Designing an antibody against a Pseudomonas AlpA family protein

The target, an AlpA family phage regulatory protein from Pseudomonas: MNHSTNAPIVFLALPEVKRRTGMGTTYIYTEMNAGRFPKAVRVGKRATRWIEAEVDHWCQQRIDASRPMEPEEQAA

The starting antibody Fv, with its heavy (VH) and light (VL) variable domains: VH: EVQLVESGGGLVQPGGSLRLSCAASGFTSDISMMHWVRQAPGKGLEWVAYILTSVGYTDYADSVKGRFTISADTSKNTAYLQMNSLRAEDTAVYYCARIDFPPSKGDIVGLDYWGQGTLVTVSS VL: DIQMTQSPSSLSASVGDRVTITCRASQDIRRGLAWYQQKPGKAPKLLIYSASTLQSGVPSRFSGSGSGTDFTLTISSLQPEDFATYYCQQLLVDPLTFGQGTKVEIK

Here is the predicted structure of the unmutated complex.
């Protein structure tokens, strides 16, 4: 999940999260509340952001779930 | 008691403006999405806009984008719909509605609270 | 945008009949579907959310089923107060589109 220690942390606003995931606002908040989508961070009183690496990881998990590998091909 | 009350509808000429209000009372949710949904006479329901009141995030239907602005005043528990450059096809009953938050079981929730609606008529 | 198509557009039935209304999404919406009832001159009322979960205070004769693209609202024994128009709505992707409605008329 984490990149190298020198990689910058990138915050995404909700419109970018929607664009990358293809999900609407209602669905994102539902999945986040259920623990199935990365939790947002509060970066200000009314500023809510998502960590890019976490969103990209979630997207990869969805890709992997749609394209499952043989068990012996997965990392040991 | 949970209640949503719309006001501000009326008769306006094309190109005119109106501001609708939706006063909310009795809600205890920490996160709220306030919606506007309209219904032209004899027609079905059309989603117009929503606001996430906690962070002020907004989105709009393409048919109203650039002409309508949704906002909220959390100190008054009121959402607003500023409608500019009105057209005949904007004639409708305008409902405000709300999604109950927090979603307690990970389910996608519908619009579970609705106001009574306010009529906007746009005609020459 | 996701198109929501309801069938039939209208129907007439007798009190006590089983009534079935369908809703089809133009793409997979999982269980992201709600059903509403609207009586003439009134605001819509939420009946069912997440395809099959009955909203509090809604009579148990109402039920919902389906996932993906095909969804069904069922009224097991139609009552006189069920005269209304019924709408489905998808909530997976913005804009949150409604079906065109199904008018249920009681003989």
């Amino acid at each position: 999940m984490n990149h190298s220690t020198n990689a910058p942390i990138v915050f995404l606003a909700l419109p970018e999260v929607k664009r990358r995931t293809g999900m609407g606002t209602t669905y994102i908040y539902t999945e986040m509340n259920a623990g199935r989508f990365p939790k947002a961070v509060r970066v200000g009183k009314r500023a809510t952001r998502w960590i890019e690496a976490e969103v990209d990881h979630w997207c990869q998990q969805r890709i992997d779930a749609s394209r499952p590998m043989e068990p012996e091909e997965q990392a040991a | 008691e949970v209640q949503l009350v719309e006001s501000g509808g009326g008769l306006v000429q094309p190109g005119g403006s109106l501001r609708l209000s939706c006063a909310a009372s009795g809600f205890t949710s920490d996160i709220s999405m306030m919606h506007w949904v309209r219904q032209a006479p004899g027609k079905g329901l059309e989603w117009v806009a929503y606001i996430l009141t906690s962070v002020g995030y907004t989105d709009y239907a393409d048919s109203v984008k650039g002409r309508f602005t949704i906002s909220a005043d959390t100190s008054k528990n009121t959402a607003y719909l500023q409608m500019n450059s009105l057209r005949a096809e904007d004639t409708a009953v305008y409902y405000c509605a709300r999604i109950d938050f927090p979603p307690s079981k990970g389910d996608i929730v519908g619009l579970d609270y609705w106001g009574q609606g306010t009529l906007v008529t746009v005609s020459s | 945008d996701i198109q929501m198509t309801q069938s039939p557009s209208s129907l007439s039935a007798s009190v006590g009949d089983r009534v079935t209304i369908t809703c089809r999404a133009s793409q997979d919406i999982r269980r992201g579907l709600a059903w509403y009832q609207q009586k003439p001159g009134k605001a819509p009322k939420l009946l069912i959310y997440s395809a099959s979960t009955l909203q509090s205070g809604v009579p148990s004769r109402f039920s919902g089923s389906g996932s993906g693209t095909d969804f069904t609202l069922t009224i097991s024994s139609l009552q006189p107060e069920d005269f209304a128009t019924y709408y489905c709505q998808q909530l997976l992707v913005d804009p949150l589109t409604f079906g065109q409605g199904t008018k249920v008329e009681i003989k």

The site centers on a helical stretch of the target that includes T25, T26, Y27, Y29, T30 and N33. Around it lie L14 and K18 on another helix, the loop residues M23, G24, R36 and R46, and T48 on a strand. Numbering is sequential along each chain. Antibody residues are labeled heavy-chain or light-chain, and unlabeled ones belong to the target. None of these antibodies has been made or tested, so every structure and binding effect is a prediction.

1. The first mutant is heavy-chain Y50N+L52F+V109D. In CDR-H2, the tyrosine hydrogen-bonds to the target's K18 and T25 and the leucine rests on Y29, while the valine in CDR-H3 makes no lasting contact. Relative to the starting design, the mutant is predicted to bind far worse. It has no reliable modelled placement on the target, and the blame cannot be assigned to any one replacement.

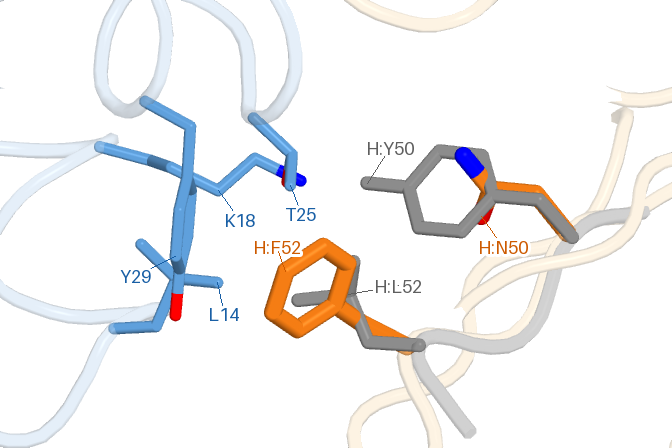
Heavy-chain Y50N and L52F laid onto the starting pose, with old side chains in gray, new ones in orange, and target L14, K18, T25 and Y29 in blue. Only one of the repeated predictions is pictured each time, with dashes for its possible hydrogen bonds; some don't hold up in repeat predictions, and the text doesn't count them.

2. Heavy-chain Y50L replaces the tyrosine that hydrogen-bonds to K18 and T25 and leans on T25. The change seems not to matter for predicted binding, so the starting design stays. Leucine still touches T25 but cannot make the hydrogen bonds, which suggests they are dispensable or offset as heavy-chain F101 picks up T30 and N33.

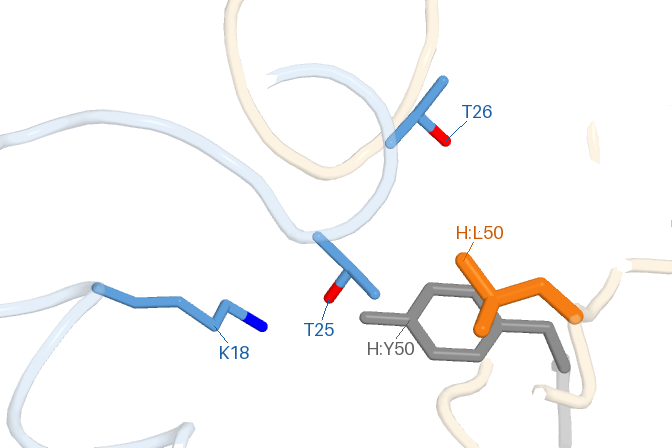
Heavy-chain Y50L beside target K18, T25 and T26.

3. Next comes heavy-chain V109S + light-chain D94S. The valine has no regular partner, while the aspartate in CDR-L3 forms a salt bridge with K18 and a hydrogen bond to the T25 backbone. Taken together, the replacements appear to strongly disfavor binding in the model, and no convincing complex emerges. Losing the negative charge opposite K18 is a plausible cause, though this pair does not isolate it.

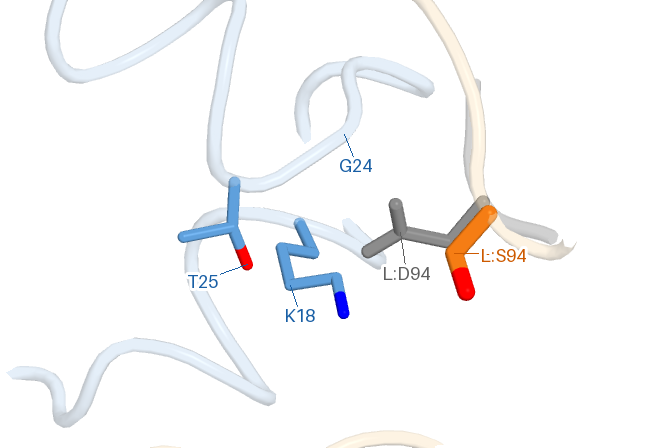
Light-chain D94S laid onto the starting pose, near target K18, G24 and T25.

4. Heavy-chain I108S puts a small polar residue where a CDR-H3 isoleucine lies against Y27 and T30. The mutant is expected to bind about as well as the starting design and is not kept. Serine makes no lasting contact, and the antibody shifts so that light-chain R31 reaches Y27 and light-chain L91 reaches T26. That rearrangement may make up for the lost packing.

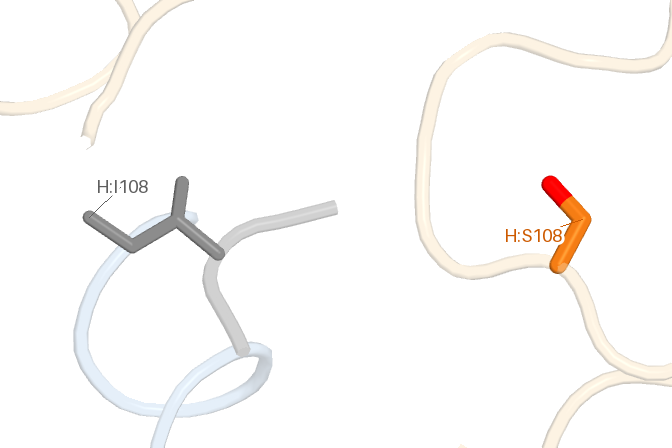
Heavy-chain I108S, with the old antibody laid onto the new pose and no target residue near enough to draw.

5. Heavy-chain V55W+I108L changes a valine that grazes R46 and T48, along with the isoleucine against Y27 and T30. The pair seems to make no difference to computed binding, and both are dropped. Tryptophan covers Y29 and T48 and hydrogen-bonds to T48, leucine adds T26, and heavy-chain T53 loses its backbone bond to R46. The contacts do not explain why the extra packing brings no gain.

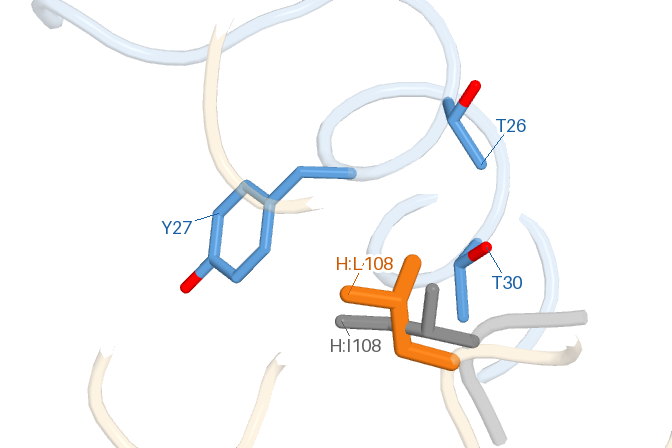
Heavy-chain I108L with target T26, Y27 and T30.

6. Light-chain D94W puts tryptophan in place of the aspartate that pairs with K18 and the T25 backbone. On its own, it appears to disfavor predicted binding heavily. The antibody finds no dependable position on the target. A large, uncharged ring cannot form the salt bridge and may also crowd this polar spot.

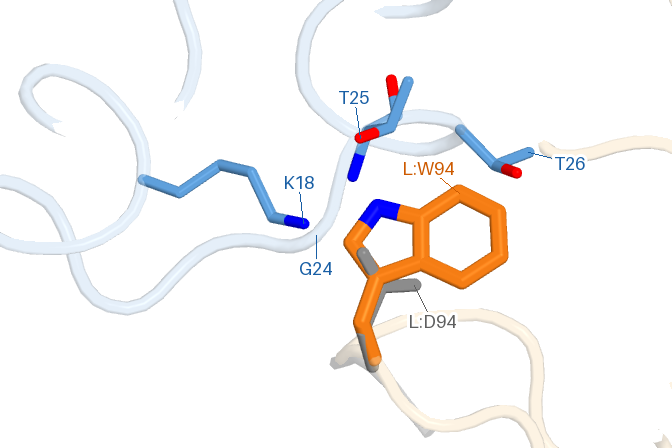
Light-chain D94W laid onto the starting pose, among target K18, G24, T25 and T26.

7. Light-chain D94Y tries tyrosine at the same site, facing K18 and T25. Relative to the starting design, it is predicted to bind far worse, again without a trustworthy pose. A hydroxyl seems to be no substitute for the carboxylate. Small and large neutral residues have now both appeared here in much poorer mutants, which points to the lost charge more than to size.

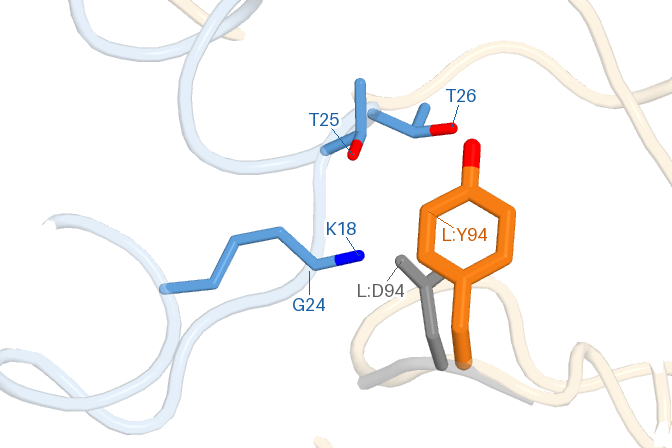
Light-chain D94Y laid onto the starting pose, among target K18, G24, T25 and T26.

8. Heavy-chain Y50Q swaps the tyrosine bonded to K18 and T25 for a flexible amide. This seems to leave modelled binding unchanged, and the starting design remains the best so far. Glutamine hydrogen-bonds to T26 instead, while heavy-chain D59 takes up a bond to T25. The threonine hydroxyls can apparently be satisfied in more than one way.

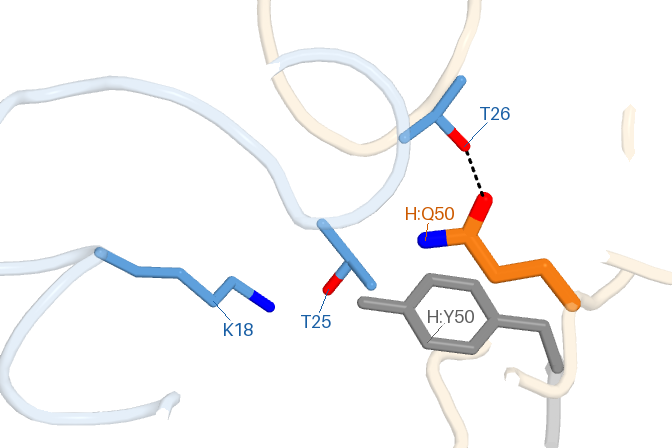
Heavy-chain Y50Q beside target K18, T25 and T26.

9. Light-chain L92F alters a CDR-L3 leucine that touches Y27 and makes a backbone-to-backbone hydrogen bond with G24. Taken on its own, it appears to favor binding in the prediction, and the mutant becomes the best design so far. Phenylalanine keeps both contacts and extends to M23, while heavy-chain D59 loses its salt bridge with K18. The broad ring probably suits the hydrophobic surface formed by the target's methionine and tyrosine.

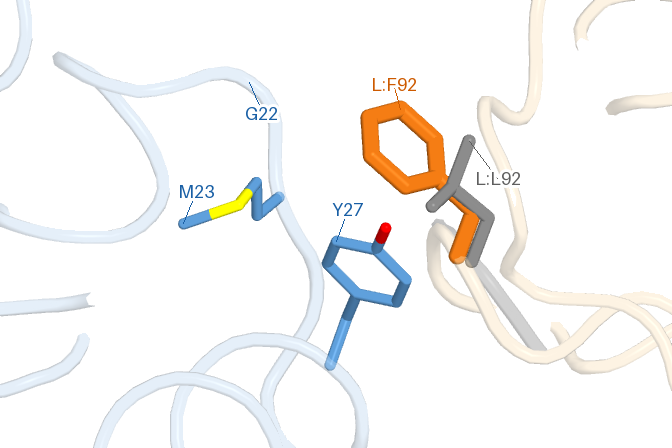
Light-chain L92F against target G22, M23 and Y27.

10. Heavy-chain Y50H replaces a tyrosine that now touches and hydrogen-bonds to T25 alone. Relative to the best design so far, predicted binding is about the same, so tyrosine stays. Histidine only brushes T25 and T26, and heavy-chain D59 regains its salt bridge with K18. As with leucine and glutamine, neighbors seem able to compensate.

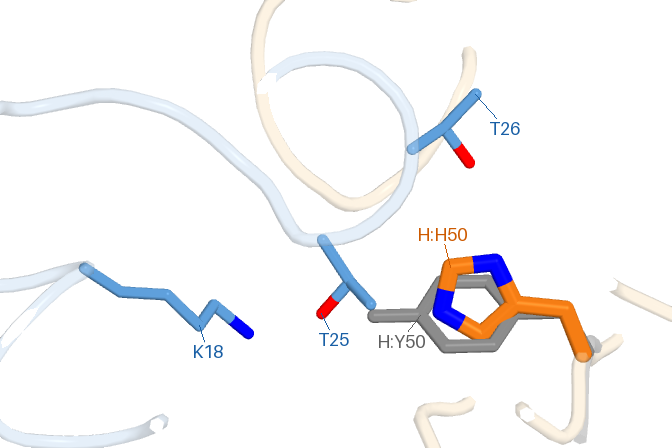
Heavy-chain Y50H beside target K18, T25 and T26.

11. Light-chain F92Q puts a polar side chain in place of the ring lying on M23 and Y27. It seems to hurt computed binding and is discarded. Glutamine retains the Y27 contact and the backbone bond to G24 but loses M23. Since the backbone bond survives, the difference likely lies in how well the side chain covers the hydrophobic patch.

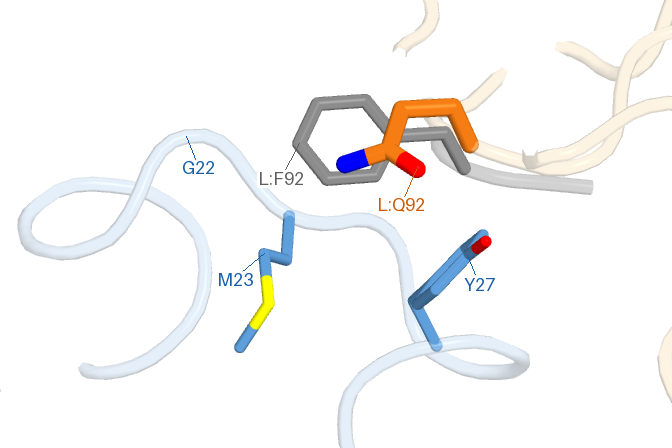
Light-chain F92Q near target G22, M23 and Y27.

12. This mutant is heavy-chain S54D+V109S + light-chain L91Y. The serine skims R46, the valine now rests on Y27 and T30, and the leucine touches T26. As a set, the replacements appear to favor modelled binding, and all are carried forward. Light-chain Y91 spreads over T26, Y27 and T30 and makes a backbone-to-backbone bond with Y27. Heavy-chain D54 hydrogen-bonds to T48, while heavy-chain S109 just grazes N33. Better coverage of the helix and the new bond to the strand could both contribute. Heavy-chain V109S is evidently tolerable here, which adds to the suspicion of light-chain D94S in mutant 3.

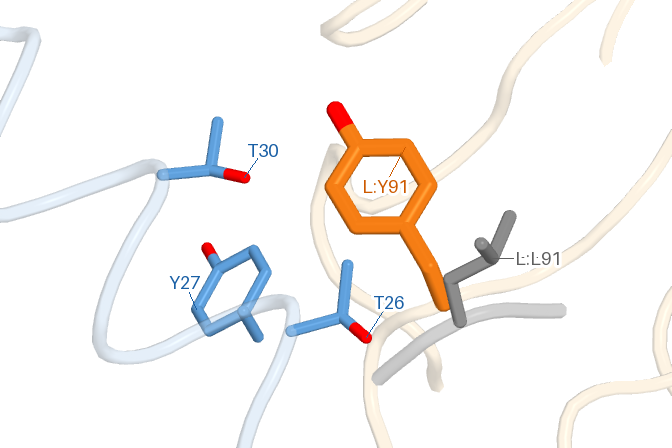
Light-chain L91Y with target T26, Y27 and T30.

13. Heavy-chain I108T + light-chain F92L changes an isoleucine that now only brushes N33 and the phenylalanine on M23 and Y27. The mutant is expected to bind worse than the best design so far and is set aside. Threonine stays just as peripheral, while leucine keeps Y27 and G24 but misses M23. Loss of the ring is the likelier cause, given mutants 9 and 11.

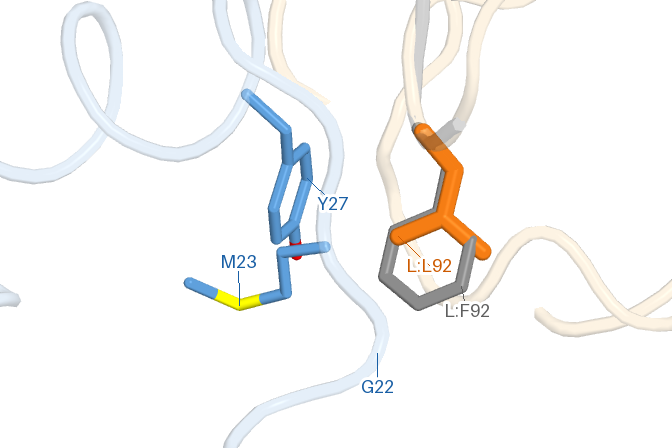
Light-chain F92L near target G22, M23 and Y27.

14. Heavy-chain D54S + light-chain Y91L+F92L replaces the aspartate bonded to T48, the tyrosine across T26, Y27 and T30, and the phenylalanine on M23 and Y27. The combination seems to hurt predicted binding and is not adopted. The antibody shifts, heavy-chain S54 loses T48, and light-chain L91 holds only T26. Light-chain L92 does reach M23 this time, so that contact alone is apparently not enough, though the individual effects cannot be separated.

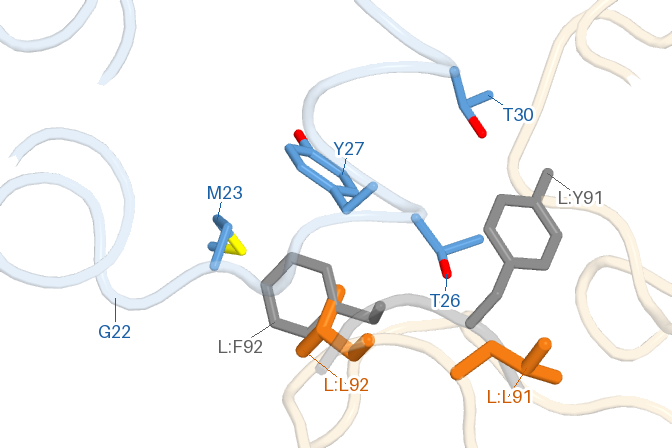
Light-chain Y91L and F92L with target G22, M23, T26, Y27 and T30.

15. Heavy-chain Y50F + light-chain S50H changes the tyrosine bonded to T25 and a CDR-L2 serine at the fringe of T30 and R36. Together they appear to favor binding in the model, giving a new best design so far. Phenylalanine still rests on T25, while histidine lies against R36 and hydrogen-bonds to it. Heavy-chain D54 also gains a bond to Y29. A neutral histidine can both stack with an arginine and accept its hydrogen bond, so R36 is a plausible source of the gain, although neither replacement is tried alone.

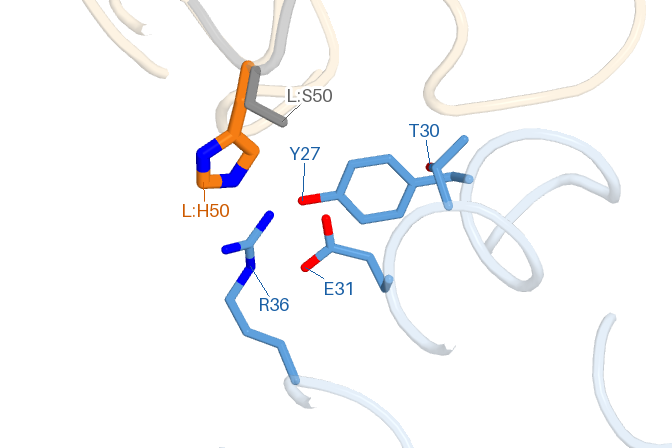
Light-chain S50H with target Y27, T30, E31 and R36.

16. Light-chain G32Y adds a large side chain to a CDR-L1 glycine that just skims Y27. Relative to the best design so far, it is predicted to bind far worse, so glycine stays. The tyrosine contacts Y27 and E31 and hydrogen-bonds to E31, but heavy-chain D100 and F101 let go of N33. The contacts do not fully explain so large a drop, though the bulk may disturb how the antibody sits on the helix.

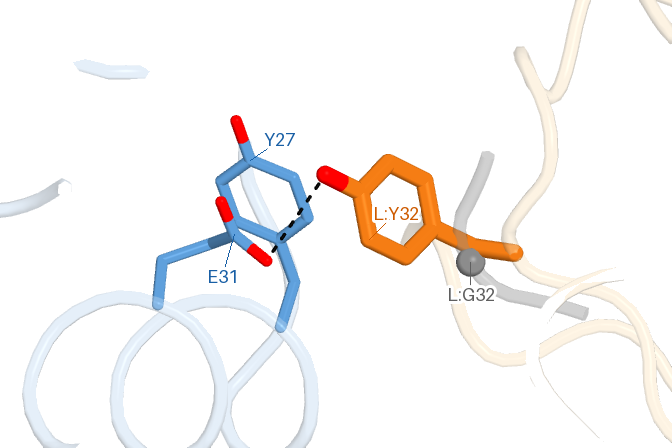
Light-chain G32Y beside target Y27 and E31.

17. Heavy-chain M33L+F50Y changes a CDR-H1 methionine lying on T25 and T26 and the phenylalanine on T25. The pair seems not to matter for computed binding and is not kept. Leucine covers the same threonines, and tyrosine restores the hydrogen bonds to K18 and T25. The hydroxyl again seems to count for little, which indirectly supports light-chain H50 as the useful part of mutant 15.

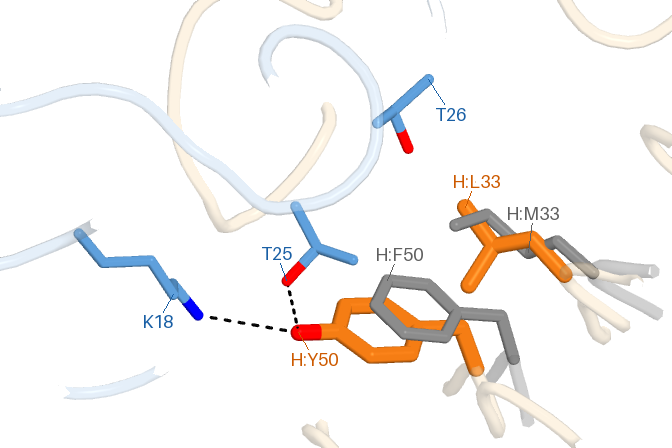
Heavy-chain M33L and F50Y with target K18, T25 and T26.

The best design overall is mutant 15, which carries heavy-chain Y50F+S54D+V109S and light-chain S50H+L91Y+L92F. It is predicted to bind far better than the starting design, with moderate confidence in the modelled interface.

Its sequence: VH: EVQLVESGGGLVQPGGSLRLSCAASGFTSDISMMHWVRQAPGKGLEWVAFILTDVGYTDYADSVKGRFTISADTSKNTAYLQMNSLRAEDTAVYYCARIDFPPSKGDISGLDYWGQGTLVTVSS VL: DIQMTQSPSSLSASVGDRVTITCRASQDIRRGLAWYQQKPGKAPKLLIYHASTLQSGVPSRFSGSGSGTDFTLTISSLQPEDFATYYCQQYFVDPLTFGQGTKVEIK

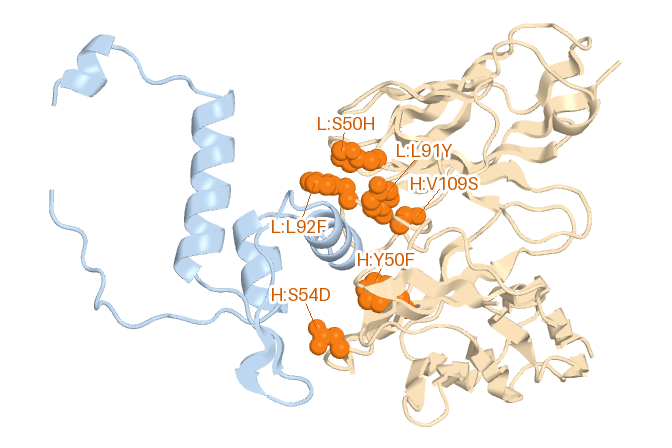
The final complex, with the target in pale blue, the antibody in pale orange and the side chains that differ from the start as orange spheres.

Against this target, the predictions favor a CDR-L3 that combines charge with aromatic packing. Light-chain position 94 is best left as aspartate, facing K18 and the T25 backbone, and light-chain 92 prefers phenylalanine over M23 and Y27. With less certainty, because they arrive alongside other replacements, the predictions also favor tyrosine at light-chain 91 on T26 and Y27, histidine at light-chain 50 against R36, and aspartate at heavy-chain 54 bonding to Y29 and T48.

The rest of the modelled interface comes largely from hydrophobic and aromatic heavy-chain residues: M33 on T25 and T26, L52 on Y29, Y57 on L14 and T25 with a bond to K18, and F101 on Y29, T30 and N33. Heavy-chain positions 50 and 108 accept varied side chains. The things to avoid, by these predictions, are a neutral residue at light-chain 94, leucine or glutamine at light-chain 92, and bulk such as tyrosine at light-chain 32, even when it adds contacts of its own.